User: The target is a DUF6907 domain-containing protein from an unclassified Microbacterium.

Target sequence: MTLTNGRIDAPCPVWCTGDHDASKDRRLTHRSNPAAVAAVERRGRLEDGPSIAVTVDLIVGLEQSHSELWVWLGPEDDASRGMAISFESAQRLSRALAQTLESAQQS

Starting nanobody, numbered sequentially along the chain: QVQLVESGGGLVQAGDSLRLSCAASGRTSSSDSMGWFRQALGKEREFVAVIKLSNGKTYYTDSVKGRFTISRDNAKNTVYLQMNSLKPEDTAVYYCARGLFLWRDGKPVDRWTDYWGQGTQVTVSS

Predicted starting complex, target first:
Amino acid sequence: MTLTNGRIDAPCPVWCTGDHDASKDRRLTHRSNPAAVAAVERRGRLEDGPSIAVTVDLIVGLEQSHSELWVWLGPEDDASRGMAISFESAQRLSRALAQTLESAQQS
Amino acid sequence: QVQLVESGGGLVQAGDSLRLSCAASGRTSSSDSMGWFRQALGKEREFVAVIKLSNGKTYYTDSVKGRFTISRDNAKNTVYLQMNSLKPEDTAVYYCARGLFLWRDGKPVDRWTDYWGQGTQVTVSS
């Protein structure tokens, strides 16, 4: 891997869209096409009475910078509530979510 | 794989109105937002107005609130920017943008995917 003109000279991963924006240090960041999951989010504690349910897109995508691969996930309308987790952590989260949903269906 | 075609720019006098249009073609997502950024000579490109195509939520930079209105026609895959009470400070190249934008406090803080048009000049003489 050879750095040229401040850019990584390696080719994009197959999942990368190739859309690199250099204006905000993103020239070194590869990103996938995201999955946008339409969700209904409850805001407020369940025990505090009627809660407010709002619609939001939850974004899931791959990002890679300096050979570090991460899965980003978070709400579109408030990126400060998002997180980047390792690919392995995302796999564990996916399995845990599936198991949790399965438990709710067993009664 | 998305193409954006802007139209409607031009030279006008202060106080005039212009309407910009941007039509998208190619493979698109209803989860996208679409709108305009502008770049004045010697300045960084700045956010102007964006609309989320799925629900119509709009975002405006402070300097255009009350004067500019963004709207959508999802059947035509087109958005419009109605620019009223134009000022010389509005002079810029206006770029149509489409993609999945991330927001905080009414400002775009990241663009996960984005597509850009070639830009259209708007010049407002005093």

Reply: All the structures and changes in binding discussed here are predicted, not measured.

User: Is the nanobody likely to gain or lose affinity with F to N at position 101, L to D at 102, R to K at 104 and R to S at 111?

Reply: It is predicted to lose affinity, and the variant cannot be placed reliably. Among these CDR3 residues, L102 originally rests against the target's I59, W72, E76 and A79. An aspartate would put charge against that partly hydrophobic patch, a plausible cost, though the mutations cannot be separated.

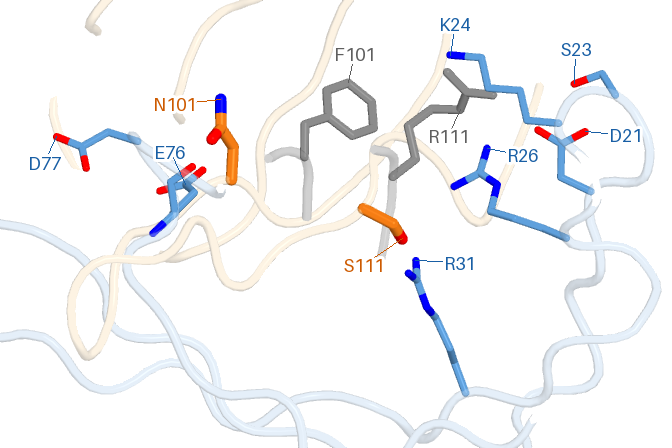
R to S at 111 and F to N at 101 on the parent's pose near target R26, R31 and E76, with old side chains gray, new ones orange and target residues blue. In every panel, a dashed line is a polar contact in that particular model; the text follows the consensus of the predictions, so the two can differ.

User: How would W to R at position 103 fare against the parent?

Reply: Likely worse, with no dependable pose. The binder's W103 forms backbone hydrogen bonds with target E76 and A79 and leans on D77. Arginine might seem suited to this acidic loop, but the broad ring may be what steadies the backbone pairing.

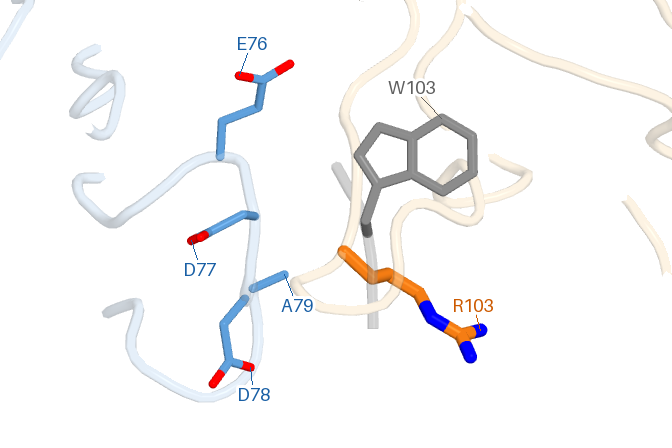
W to R at 103 on the parent's pose, beside target E76 to A79.

User: Does T to L at position 113 leave the target bound more firmly?

Reply: No, about as firmly in the prediction. The binder's T113 only grazes target S32, N33 and P34. L113 makes a backbone hydrogen bond to T17 and binder R111 gains a salt bridge with D19, but these bring no net benefit, so the parent stays.

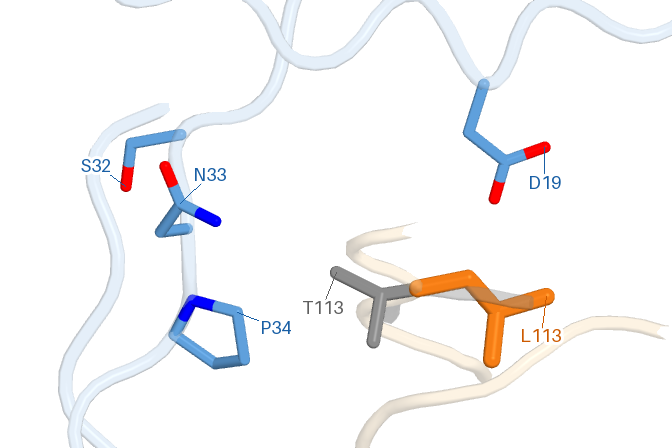
T to L at 113, near target D19, N33 and P34.

User: Would T to R at position 113 gain or lose affinity?

Reply: It is expected to gain, and this variant becomes the parent. R113 only brushes target N33 and P34, much as threonine does, so direct contacts do not explain it. Its positive charge may suit the nearby target D19.

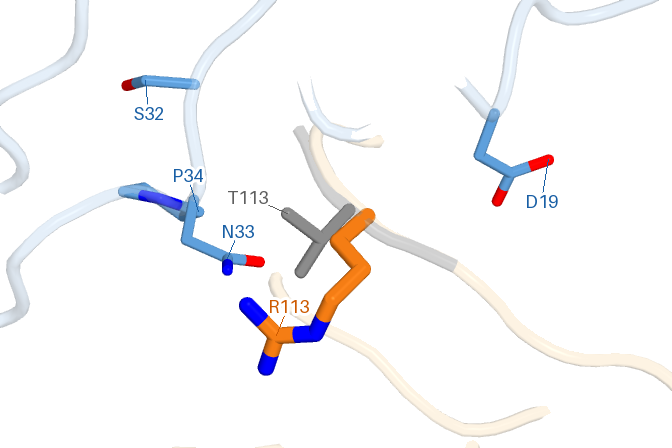
T to R at 113, near target D19, N33 and P34.

User: How would R to A at position 113 compare?

Reply: Likely worse, and its pose is uncertain. Arginine's contact with target N33 and P34 is light, yet its reach or charge apparently matters, and alanine offers neither. R113 stays.

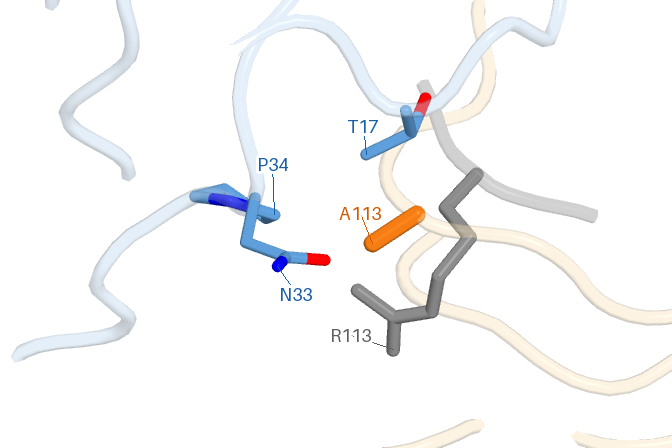
R to A at 113, near target T17, N33 and P34.

User: Is binding firmer with S to Y at position 31, K to Y at 52, R to W at 104 and R to Q at 113?

Reply: No, it is predicted to be far weaker, with no reliable placement. In the parent, CDR2's K52 forms salt bridges with target D57 and E76, which tyrosine cannot make. The variant also gives up R113 and adds bulk near target A36 and S80, so the blame may be shared.

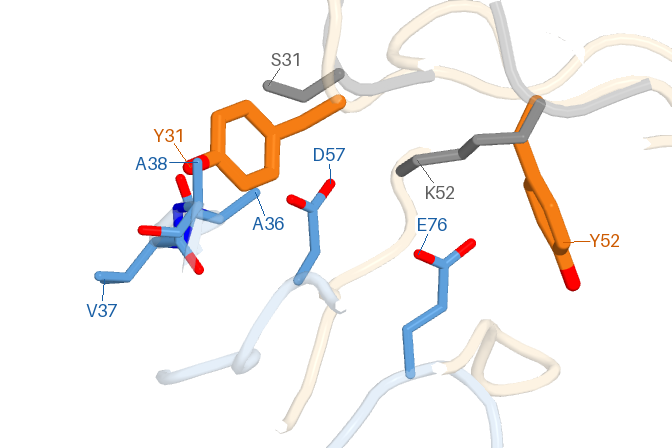
S to Y at 31 and K to Y at 52 on the parent's pose, near target A36, D57 and E76.

User: What does L to I at position 100 do to affinity?

Reply: A large gain is predicted, making this the new parent. Both side chains sit against target P34 and I59, and binder W112 even loses a contact with E63, so the contacts do not account for it. Isoleucine branches closer to the backbone, which may fit this hydrophobic spot better or stiffen CDR3.

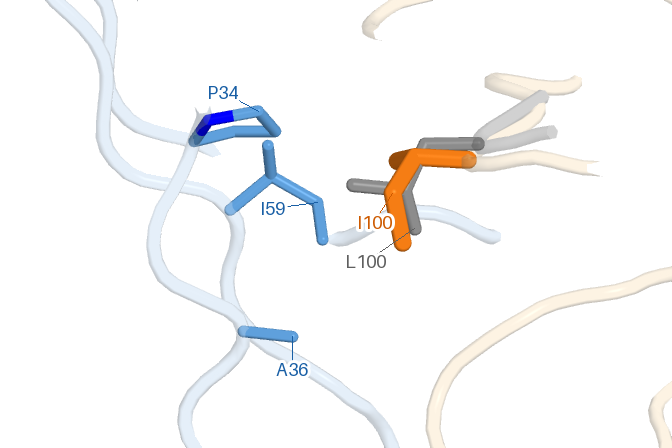
L to I at 100, beside target P34, A36 and I59.

User: Were the binder to carry R to F at position 111, how would it fare?

Reply: Likely far worse. F111 keeps the backbone hydrogen bond to target R31 and adds another to R26. Elsewhere, contacts both come and go: binder D110 gains a salt bridge with R26, while K52 and L102 lose packing against E76, and R113 loses the hydrogen bond to N33 that it has in this parent. The shuffle gives no clear cause.

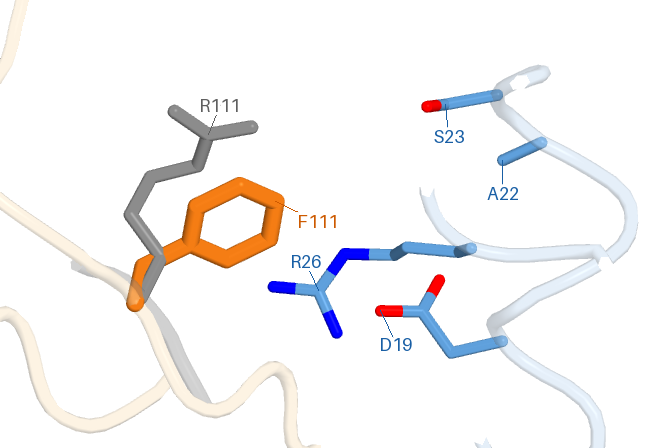
R to F at 111, near target D19, S23 and R26.

User: Does R to V at position 104 hold the target more firmly?

Reply: No, less firmly by prediction. The binder's R104 lies against target S80, and valine touches A79 as well, but R113's hydrogen bond to N33 disappears. Losing a positive charge near the acidic loop might also cost something in this parent.

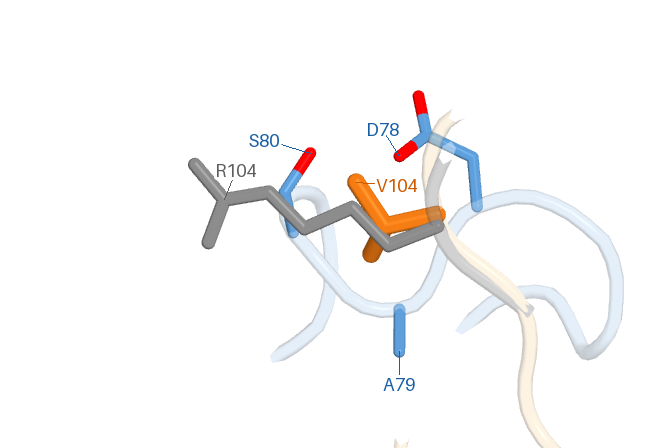
R to V at 104, beside target D78, A79 and S80.

User: Is affinity gained or lost with F to S at position 101, W to Y at 103, D to W at 110 and R to N at 113?

Reply: A large loss is predicted, and no trustworthy pose emerges. The mutations remove binder D110's salt bridge with target R31 and replace both W103, paired with the E76 loop, and R113, bonded to N33. Any of these could contribute.

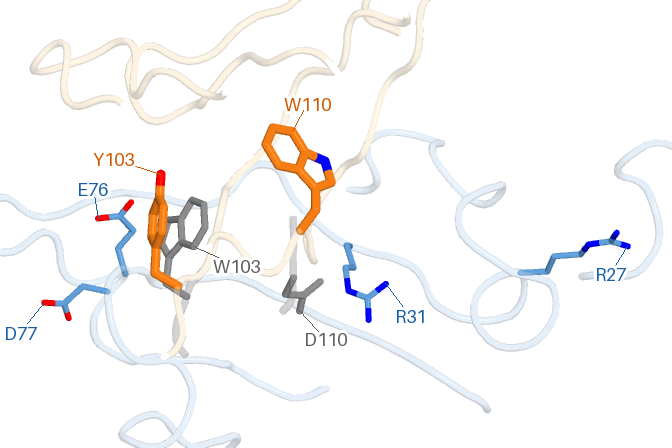
W to Y at 103 and D to W at 110, near target R31, E76 and D77.

User: How would D to S at position 110 fare on its own?

Reply: Likely far worse than the parent. The salt bridge with target R31 goes, serine finds no lasting contact, and binder R113 lets go of N33. This suggests that the charge pair is an anchor that a short, neutral side chain cannot replace.

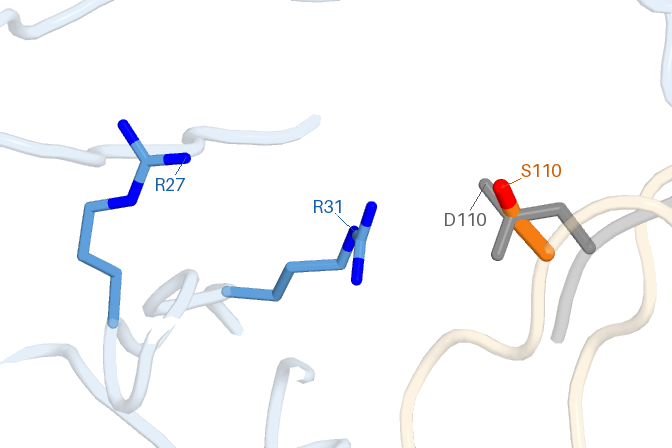
D to S at 110, near target R27 and R31.

User: Would W to H at position 112 bind more firmly?

Reply: No, far less firmly in the model. The binder's W112 nestles among target R31, P34, G61, L62 and W72, whereas histidine reaches only P34. The smaller, more polar ring probably leaves this largely hydrophobic site underfilled.

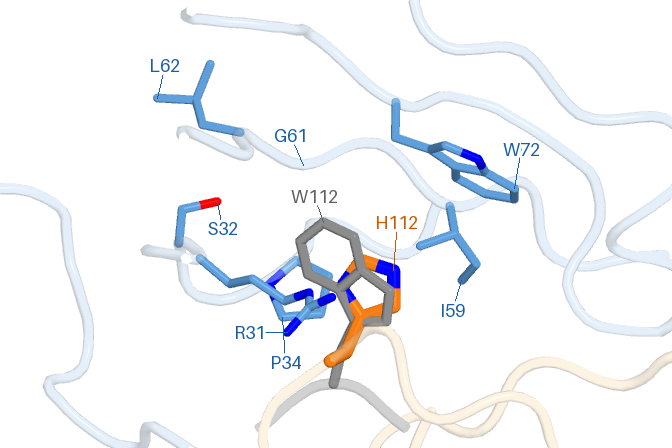
W to H at 112, among target R31, P34, G61, L62 and W72.

User: Does W to L at position 112 gain or lose affinity?

Reply: It is predicted to lose. Leucine retains target R31 and P34 but not G61, L62 or W72, and binder R111 loses its backbone hydrogen bond to R31. Hydrophobicity alone seems insufficient without tryptophan's reach.

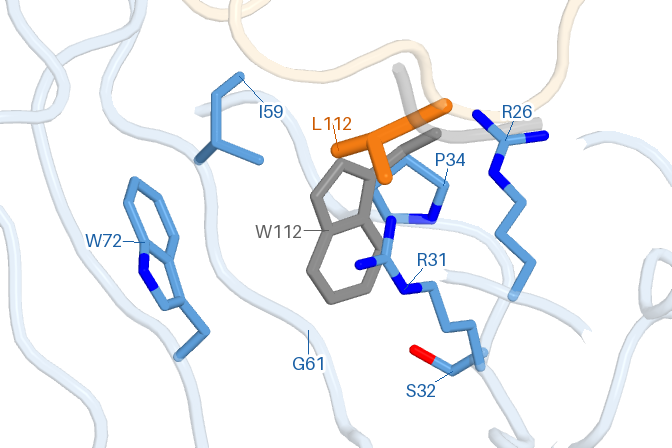
W to L at 112, among target R31, P34, G61 and W72.

User: How would the binder fare with S to T at position 31, W to I at 103, R to Y at 111 and W to F at 112?

Reply: Likely far worse, with its placement left uncertain. Both the tryptophan on the target's E76 loop and the one between R31 and W72 are replaced. That is a plausible cause, though this variant isolates neither.

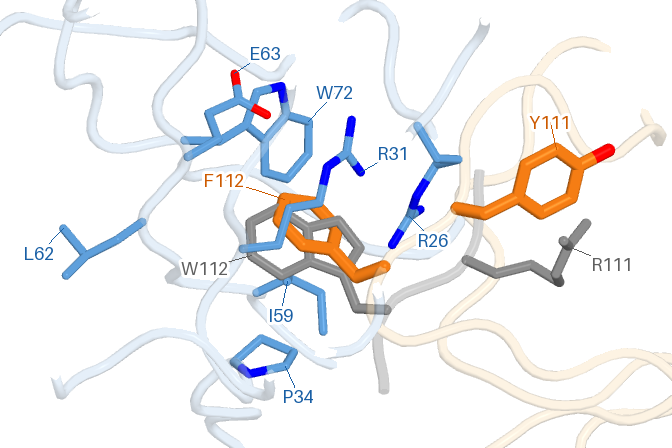
W to F at 112 and R to Y at 111, near target R26, R31, P34 and W72.

User: Is the grip firmer with W to R at position 103, D to G at 105, W to F at 112 and D to T at 114?

Reply: No, it is expected to be far weaker, and the pose is unreliable. In the parent, binder D105 has no stable target contact and D114 sits near the like-charged target D19. Any benefit from changing them could be hidden by losing the tryptophans, and arginine at 103 is already unfavorable alone.

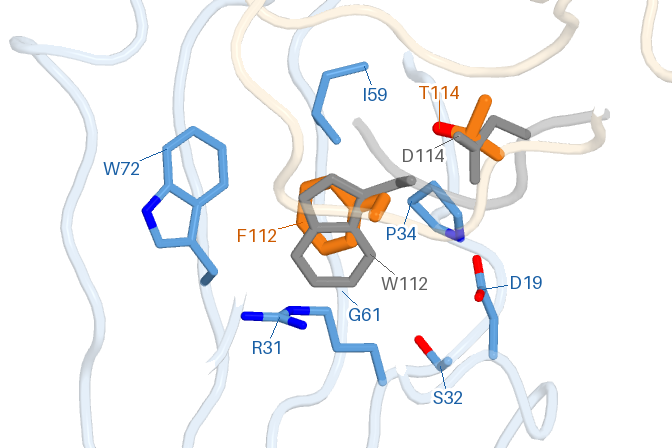
W to F at 112 and D to T at 114, near target D19, R31, P34 and W72.

User: Would affinity rise or fall with S to T at position 31, W to I at 103, D to E at 110 and R to T at 113?

Reply: It is predicted to fall sharply, with no convincing pose. Glutamate keeps the charge that pairs with target R31, but has a longer reach. Since binder W103 and R113 go too, whether glutamate alone would serve remains open.

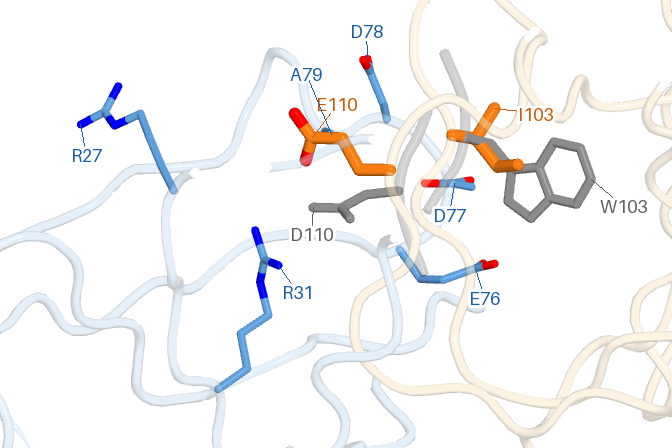
W to I at 103 and D to E at 110, near target R31, E76 and D77.

User: How would W to F at position 112 compare by itself?

Reply: Likely far worse than the parent. Phenylalanine keeps target R31, P34, G61 and W72, trading L62 for I59, but the hydrogen bonds from binder R111 to R31 and R113 to N33 vanish. Tryptophan's exact shape may hold its neighbors in place, though the contacts do not explain why leucine suffers less.

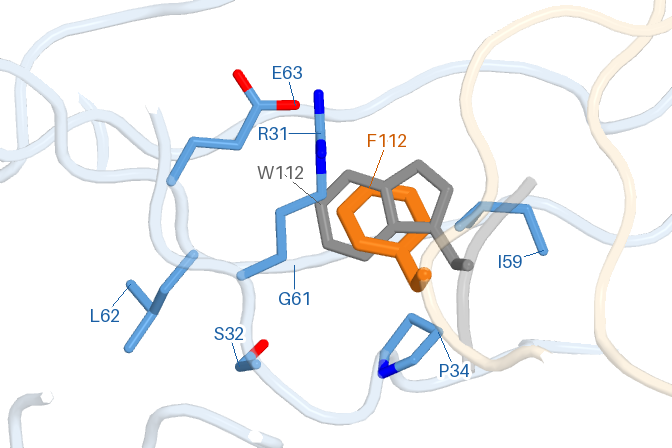
W to F at 112, among target R31, P34, I59, G61 and L62.

User: Is the target bound more firmly with R to V at position 104, D to N at 105, R to F at 111 and D to T at 114?

Reply: Yes, more firmly by prediction, and this variant becomes the parent. Binder T114 makes a backbone hydrogen bond to target D19, where aspartate brings like charges together. V104 touches A79 as well as S80, F111 keeps the backbone bond to R31, and N105 has no steady contact. V104 and F111 are each unfavorable alone, so context matters. Removing two aspartates along with two arginines preserves net charge and may relieve repulsion, but no single mutation can take the credit.

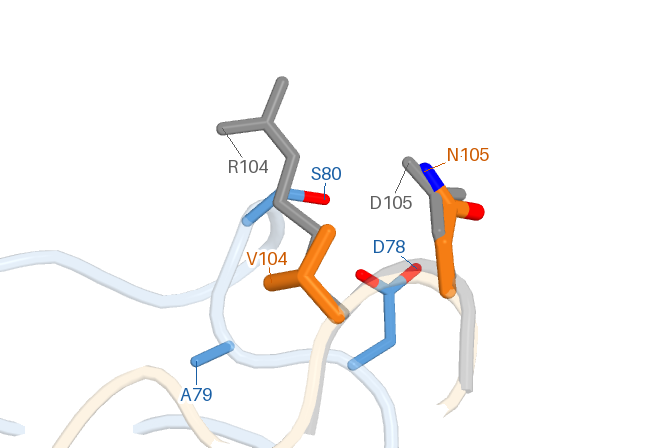
R to V at 104 and D to N at 105, near target D78, A79 and S80.

User: Which design is best overall, and what does this target want from a binder?

Reply: The best is that last variant, predicted to bind far better than the start, with a confidently modelled interface. It carries I100, V104, N105, F111, R113 and T114.

Its sequence: QVQLVESGGGLVQAGDSLRLSCAASGRTSSSDSMGWFRQALGKEREFVAVIKLSNGKTYYTDSVKGRFTISRDNAKNTVYLQMNSLKPEDTAVYYCARGIFLWVNGKPVDFWRTYWGQGTQVTVSS

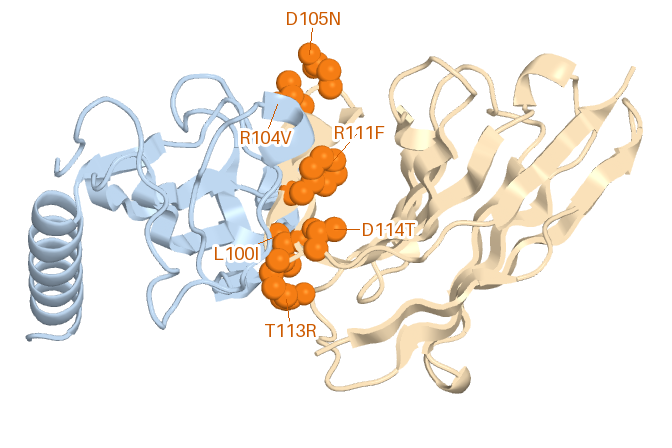
The final complex, with the target pale blue, the binder pale orange and the side chains that differ from the start as orange spheres.

The predictions favor a hydrophobic center supplied by CDR3: isoleucine at 100 against target P34 and I59, and tryptophan at 112 spanning R31 to W72. Around it they favor tryptophan at 103, pairing its backbone with the E76 loop, aspartate at 110 facing R31, and arginine at 113 beside N33. Binder L102, against I59 and W72, and K52, bridging to D57 and E76, also look worth keeping, though neither is changed alone.

The predictions argue against smaller side chains at 112, even aromatic ones, as well as arginine at 103, serine at 110 and alanine at 113. They favor V104 and F111 only as part of the combination with neutral residues at 105 and 114, and disfavor introducing either by itself.